# Substitutions in a minibinder against bacterial gluconokinase

Target, a bacterial gluconokinase: MMAQEQSSKICIIMGVSGSGKSTIGKLLSQELGWQFYDGDDFHPLENVEKMKQGIALNDADREPWLKALRRLIDNLQTQQENGIIACSALKENYRELLQGNDDNIIFIYLQGSFETIRKRLLHREGHFMKENLLNSQLETLETPHNAIVVDISLSPQEMVDKIIAYLQPKFDGYPL

Starting binder, 75 residues: SKKFSKFSSEFRKEIYELILENLTQYLKTNYGSADEKQVKELVNGFMDYLDSLPFEDEEEVREQVRKDLFDIFQD

Folding the sequences together gives this model.
Amino acid sequence: MMAQEQSSKICIIMGVSGSGKSTIGKLLSQELGWQFYDGDDFHPLENVEKMKQGIALNDADREPWLKALRRLIDNLQTQQENGIIACSALKENYRELLQGNDDNIIFIYLQGSFETIRKRLLHREGHFMKENLLNSQLETLETPHNAIVVDISLSPQEMVDKIIAYLQPKFDGYPL
Amino acid sequence: SKKFSKFSSEFRKEIYELILENLTQYLKTNYGSADEKQVKELVNGFMDYLDSLPFEDEEEVREQVRKDLFDIFQD
């Protein structure tokens, strides 16, 4: 059994609302030729309806969502395909569930100061609640232990270049 | 149409508690904890925002709150 048959690379891009997860994920997808997945698309319909009713999801509601993301990762690995997933699963136990002991799953944390993120949100329609929530998100977020940290004050292309540079040593020596 | 502040105190309390409960749960679930003082400040800001909008009835207020919370939750 060749270990390299199971060497799919999965990047999970995380950060608070307004940090640019989708923007960076799509640019990275374009540069690497890897498929981009928005983690929010994997919620069961029950969760989507609950959120539409203004009801916050609890841990039990998120269990099938996290299982769906884990299945996505497992499928990519079985098919020997790489992938980029934008996901705001910021609690450590959620990250541990997605990663397990798999060194081929890389978390990328888009880190920015409150002021930088606030400025980005001011240019969006309907941003009032997201701006007010931003302070709480930044004070609540625990710094991820195992994530590659990328400063969002860089341009999107500079961020992508840094991410690719971090990924290059982890790919060397493996045929893809 | 009328301002949110013109609705009954019972209704406004209902809306306050709805927002407080759901933002608290959202922060706990997504970020591991929810600071009570911070959440209450967010809720008060939300209530002030609602007072800036005209509404025909209580159902329009509920729809606006549902829409705004949904925008937060689908990040």

The binder's three helices meet two main stretches of the target. Helices 1 and 3 lie against target residues Met51 to Asn58, with Arg62 nearby, while helix 2 and parts of the other two face the stretch from Phe128 to Leu141. All structures and binding outcomes here are computer predictions, not measurements.

## The ends of helices 1 and 3

Trial 1, p.Tyr31Arg/p.Asp75Asn, leaves the binder much less likely to bind, by the model. In the starting design, binder Tyr31 rests against target Val16, Leu90, Gln137 and Leu141, and the terminal Asp75 hydrogen-bonds to target Ser17. The variant cannot be placed reliably. A charge in Tyr31's largely hydrophobic surroundings is a plausible cause, but this trial cannot separate the two substitutions.

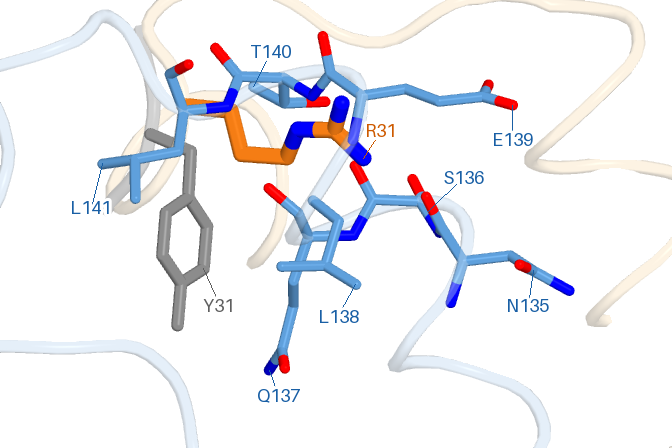
Position 31 in p.Tyr31Arg, overlaid on the earlier pose near target Asn135 to Leu141, with the old side chain gray, the new one orange and target residues blue. Each close-up shows one of several predicted models, with close polar atoms joined by dashes; a bond that most other predictions lack is treated as absent in the text.

Trial 2, p.Leu69Ile, makes predicted binding far less likely. Binder Leu69 lies against target Gly54, and with isoleucine the model finds no dependable arrangement. Glycine has no side chain, so the fit is against backbone, and isoleucine's branch close to its own backbone may spoil that fit or the binder's helix.

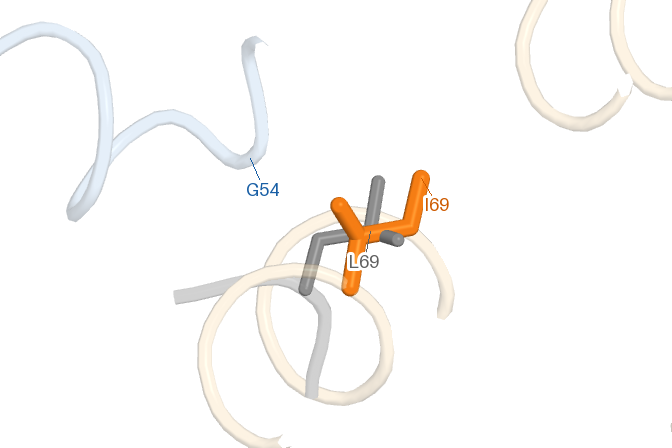
p.Leu69Ile beside target Gly54.

With p.Lys28Glu in trial 3, the modelled likelihood of binding is about the same. Either side chain only grazes target Lys91, which may be why reversing the charge matters so little. The starting sequence remains the best design so far.

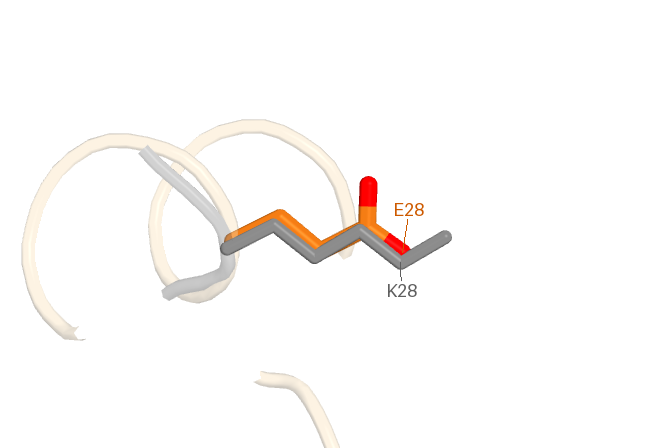
p.Lys28Glu, with no target residue close enough to draw.

## Both sides of the site

Trial 4, p.Leu27Phe/p.Phe70His, is more likely to bind, by the model. Binder Leu27 only brushes target Leu133 and Ser136, whereas the phenylalanine ring covers both and reaches Gln137 and Thr140. Binder His70 keeps its predecessor's contacts with target Met51 and Lys52. Elsewhere, binder Gln38 gains a hydrogen bond to target Thr140, and binder Asp71 a salt bridge to target Lys130. Fuller packing at 27 is an attractive explanation, though it is not tested alone. Both substitutions carry forward.

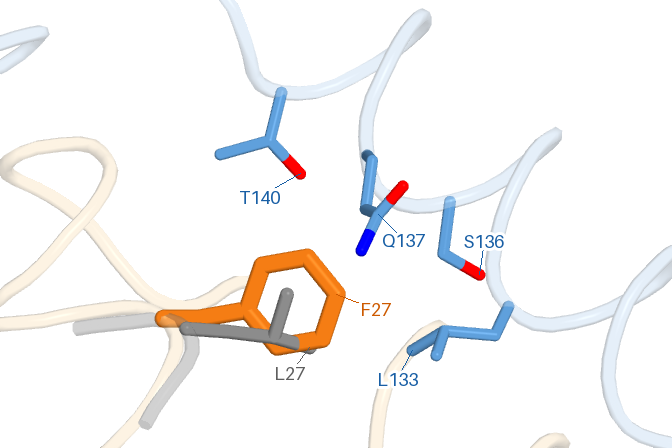
p.Leu27Phe against target Leu133, Ser136, Gln137 and Thr140.

In trial 5, p.Thr29Ser/p.Gln74Met raises the predicted chance of binding. Binder Ser29 keeps threonine's hydrogen bond to the backbone of target Leu57, and forms new ones to Asp59, Arg62 and Tyr94. Binder Met74 settles against target Met51, where glutamine has no consistent contact. A smaller hydroxyl side chain in a polar spot and a new hydrophobic contact could each help, and the pair is kept despite losing the Asp71 salt bridge.

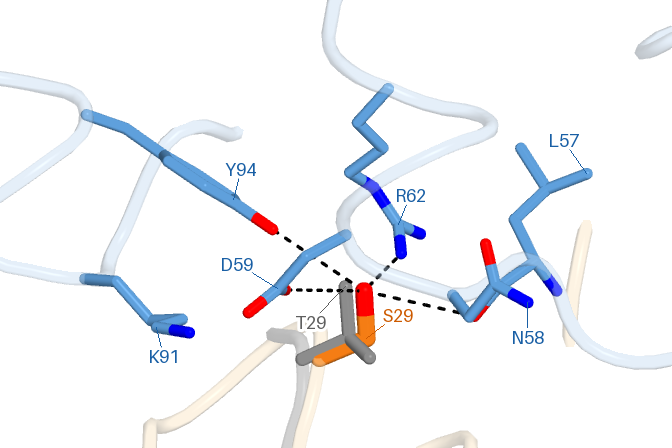
p.Thr29Ser among target Leu57, Asn58, Asp59, Arg62, Lys91 and Tyr94.

## Around the Gly54 loop and Phe128

Trial 6, p.Asn22Tyr, is far less likely to bind than the best design so far, by the model. Binder Asn22 hydrogen-bonds to the backbone of target Ala56, and the tyrosine variant has no trustworthy placement. The ring probably both forfeits that bond and crowds the loop.

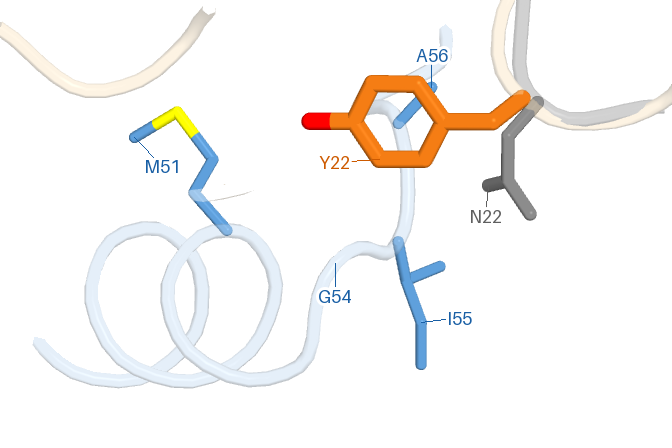
p.Asn22Tyr overlaid on the earlier pose, near target Met51, Gly54, Ile55 and Ala56.

For trial 7, p.Ser33Asn/p.Tyr49Phe, the prediction is essentially unchanged. Binder position 33 skims target Thr140 with either residue. Binder Tyr49 leans on target Phe128, while phenylalanine has no stable contact, suggesting that this interaction contributes little. Neither substitution is kept.

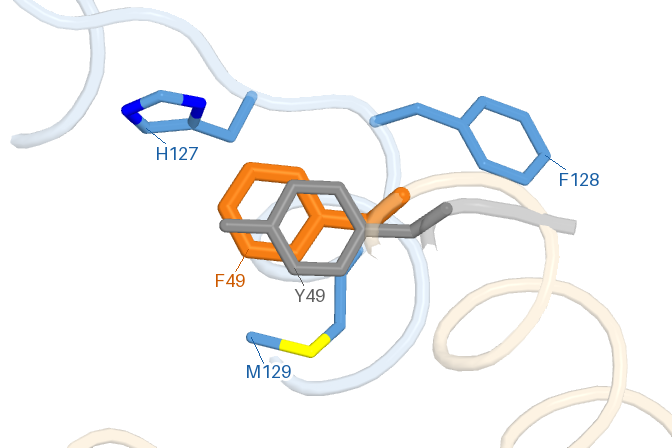
p.Tyr49Phe near target His127, Phe128 and Met129.

Trial 8, p.Arg66Ser, lowers the modelled likelihood of binding. Binder Arg66 lies along target Gln53 and hydrogen-bonds to the backbone of Lys52. Serine bonds to the Gln53 backbone instead, but seems too short to replace the packing.

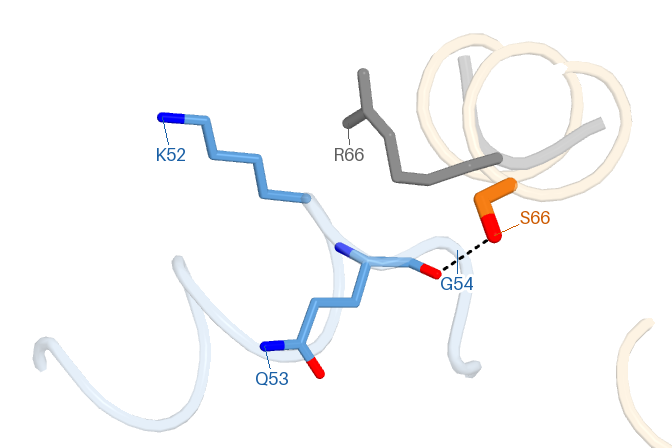
p.Arg66Ser beside target Lys52, Gln53 and Gly54.

The p.Arg66Leu/p.Leu69Phe variant in trial 9 is less likely to bind, by the model. Binder Leu66 loses arginine's hydrogen bond and only grazes target Gln53 and Gly54, while binder Phe69 still covers Gly54. Nearby, binder His70 gains a bond to the target Lys52 backbone but leaves Met51. The result fits a need for arginine's reach and polar tip, although Phe69 may contribute.

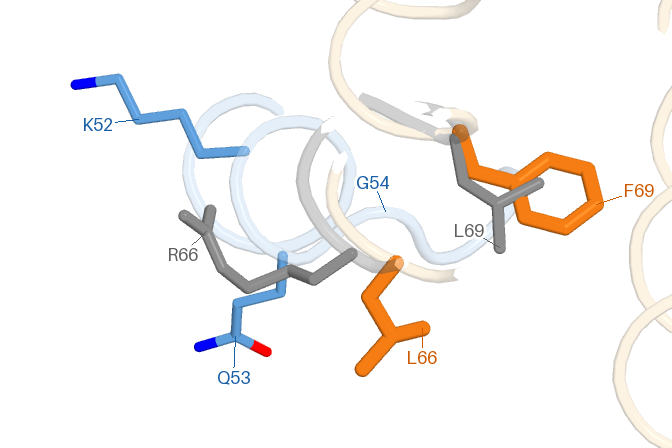
p.Arg66Leu/p.Leu69Phe facing target Lys52, Gln53 and Gly54.

Trial 10, p.Gln25Asn, makes binding less likely in the prediction. Binder Gln25 rests on target Ala56 and Asn58, but asparagine, one methylene shorter, makes only glancing contact with Ala56 and Leu57. The amide is unchanged, so length appears to matter.

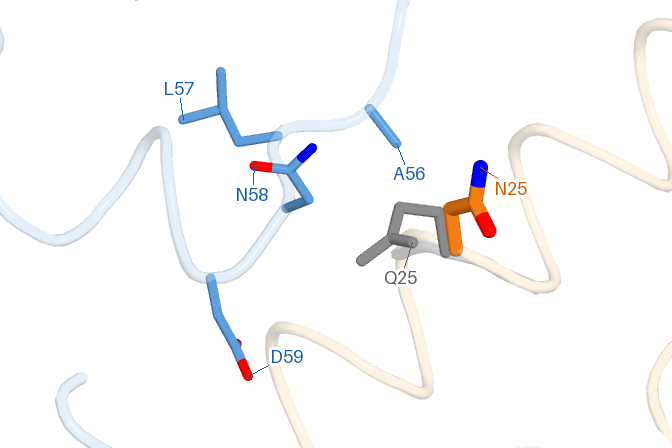
p.Gln25Asn next to target Ala56, Leu57, Asn58 and Asp59.

## Near Arg62 and Ser136

Trial 11, p.Asn30Ala/p.Tyr31Arg, gives a binder that the model finds much less likely to bind. Binder Ala30 gives up asparagine's hydrogen bond to target Arg62. Binder Arg31 still touches target Leu90 and Gln137 but loses tyrosine's contacts with Thr140 and Leu141. Binder Gln38 and Arg66 also lose hydrogen bonds. Arg31 is shared with trial 1, which raises suspicion that a flexible cation is a poor replacement for the ring.

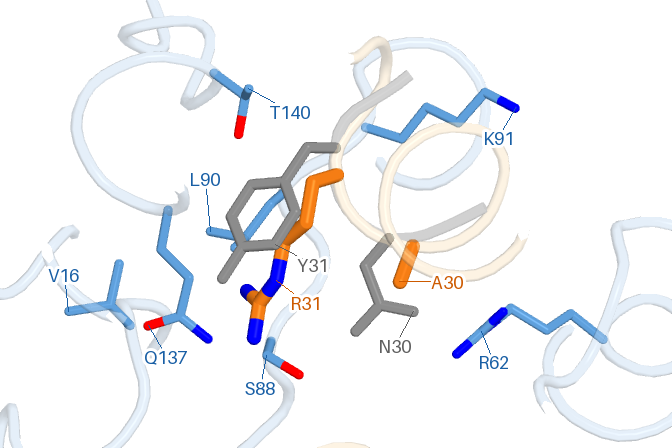
p.Asn30Ala/p.Tyr31Arg amid target Val16, Arg62, Ser88, Leu90, Lys91, Gln137 and Thr140.

In trial 12, p.Asn30Tyr/p.Leu42Val/p.Met74Gln sharply reduces the predicted chance of binding. Binder Tyr30 lies against target Arg62 without the hydrogen bond. Binder Val42 keeps target Asn132 and Leu133 but loses Met129 and Ser136, and binder Gln74 abandons target Met51. Added bulk at 30 or lost contacts at 42 and 74 could be responsible, and a few gains elsewhere do not make up for it.

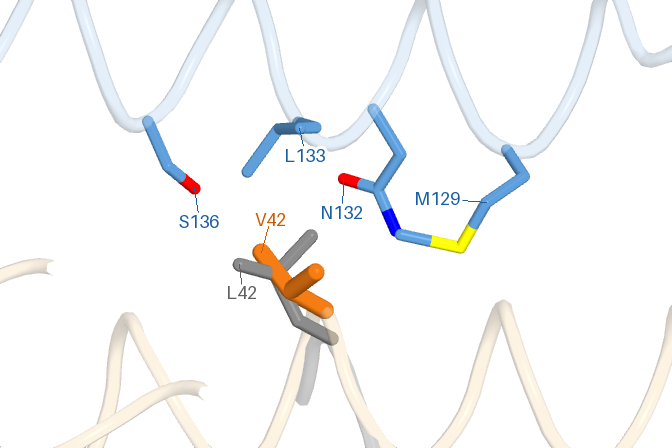
p.Leu42Val near target Met129, Asn132, Leu133 and Ser136.

Trial 13, p.Asn30Ala alone, is more likely to bind, by the model, and carries forward. The hydrogen bond to target Arg62 goes, and alanine only brushes Arg62, Leu90 and Lys91, so contacts do not explain the gain. Alanine's small size or preference for helices might. The result also points to Arg31 as the liability in trial 11.

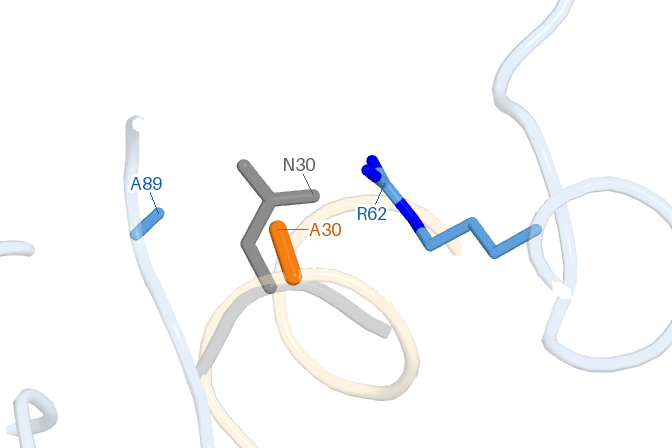
p.Asn30Ala beside target Arg62 and Ala89.

With p.Leu42Asp in trial 14, binding becomes more likely in the model. Binder Leu42 touches target Met129, Asn132, Leu133 and Ser136. Aspartate packs only against Leu133, but hydrogen-bonds to Ser136. Binder Leu23 also reaches target Leu133, and binder Asp75 pairs with target Lys21 while coming close to the like-charged Asp40. A well-placed polar bond, which neither leucine nor valine can offer, may outweigh broader packing here. Asp42 joins the best design so far.

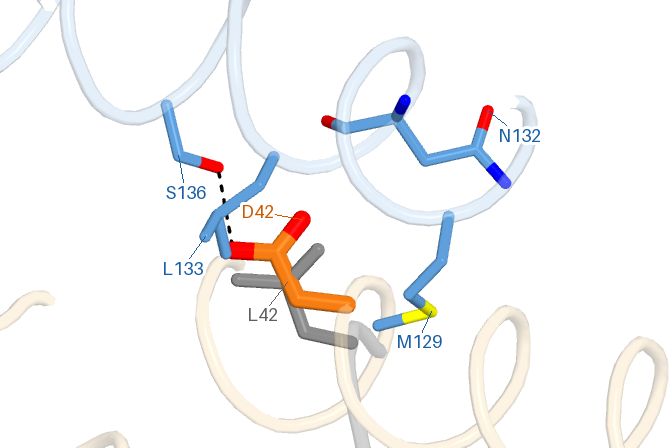
p.Leu42Asp near target Met129, Asn132, Leu133 and Ser136.

## Around Ala56 and Thr140

Trial 15, p.Gln25Glu/p.Gln38Leu/p.His70Met, is more likely to bind, by the model. Binder Glu25 has glutamine's length and retains target Ala56 and Asn58. Binder Leu38 trades hydrogen bonds with target Glu139 and Thr140 for packing against Glu139. Binder Met70 keeps target Met51 and Lys52, and binder Met74 now reaches Lys52 too. Binder Tyr31 leaves target Leu90 but hydrogen-bonds to Gln137, and binder Asp75 loses both charge contacts from trial 14. All three substitutions are kept, and none can be credited individually.

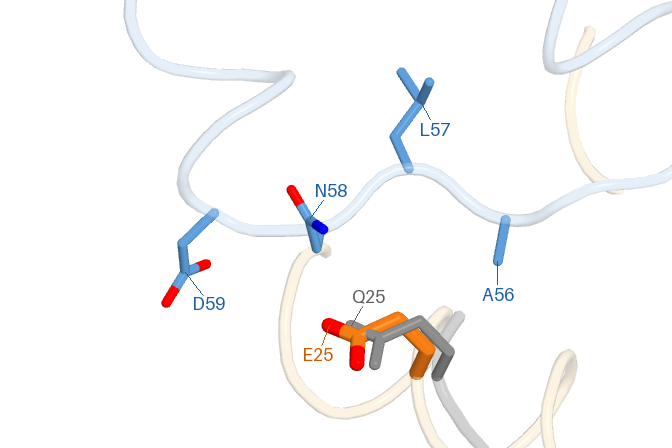
p.Gln25Glu next to target Ala56, Leu57, Asn58 and Asp59.

Trial 16, p.Ser33Asn, leaves the binder about as likely to bind as before, by the model. Both residues merely skim target Thr140, and binder Tyr31 swaps its bond to target Gln137 for contact with Leu90. As in trial 7, position 33 looks peripheral, and serine stays.

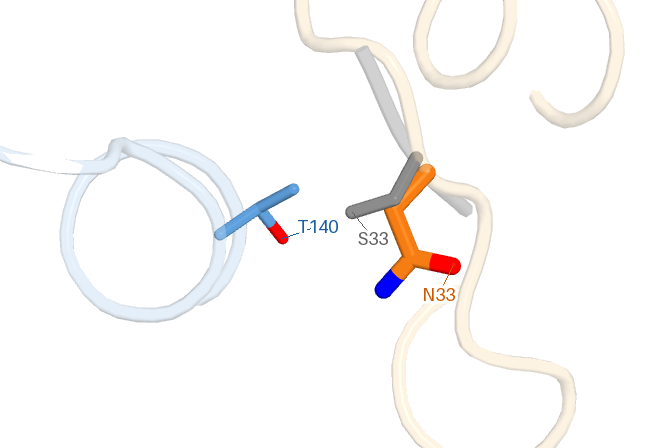
p.Ser33Asn near target Thr140.

In trial 17, p.Asn22Ala makes predicted binding less likely. Alanine cannot form binder Asn22's hydrogen bond to the target Ala56 backbone, and hardly reaches Gly54 or Ala56. With both a smaller and a larger replacement faring worse, that bond probably matters.

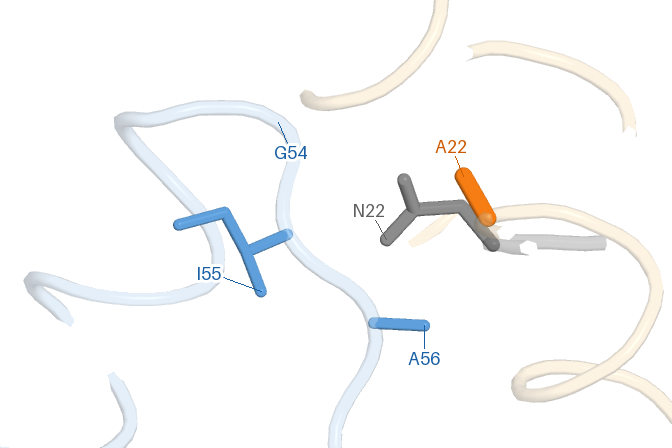
p.Asn22Ala beside target Gly54, Ile55 and Ala56.

## The whole interface

The overall best is the design from trial 15, which the model places confidently and finds far more likely to bind than the start. It carries p.Gln25Glu/p.Leu27Phe/p.Thr29Ser/p.Asn30Ala/p.Gln38Leu/p.Leu42Asp/p.Phe70Met/p.Gln74Met.

Final binder: SKKFSKFSSEFRKEIYELILENLTEYFKSAYGSADEKLVKEDVNGFMDYLDSLPFEDEEEVREQVRKDLMDIFMD

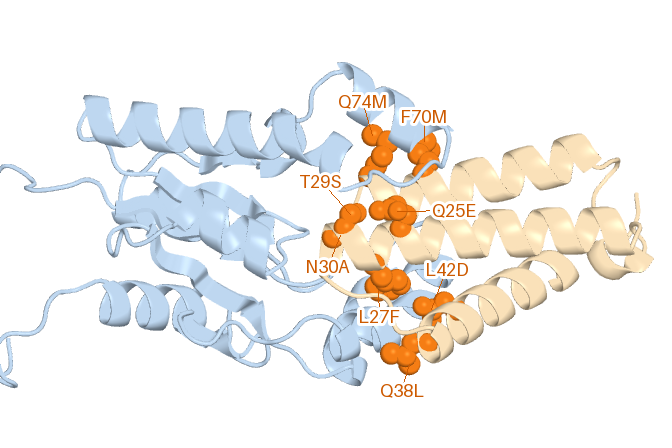
The final complex, with the target pale blue, the binder pale orange and side chains that differ from the start as orange spheres.

Along target Met51 to Asn58, the predictions favor binder side chains that reach the backbone: Asn22 and Arg66 for hydrogen bonds, Leu69 against Gly54, and a residue of glutamine or glutamate length at 25. Binder Met70, Phe73 and Met74 give hydrophobic cover to target Met51, though Phe73 is never varied and the methionines arrive with other substitutions. Near target Arg62, the favored design has small residues, a hydrogen-bonding Ser29 and Ala30.

Along target Leu133 to Leu141, the predictions favor aromatic rings at binder positions 27 and 31, with Phe27 tested only in a pair, and Asp42 bonding to target Ser136. Binder positions 28 and 33 tolerate the changes tried, as does 49 with phenylalanine. The predictions argue against tyrosine or alanine at 22, shortening 25 or 66, isoleucine at 69 and arginine at 31.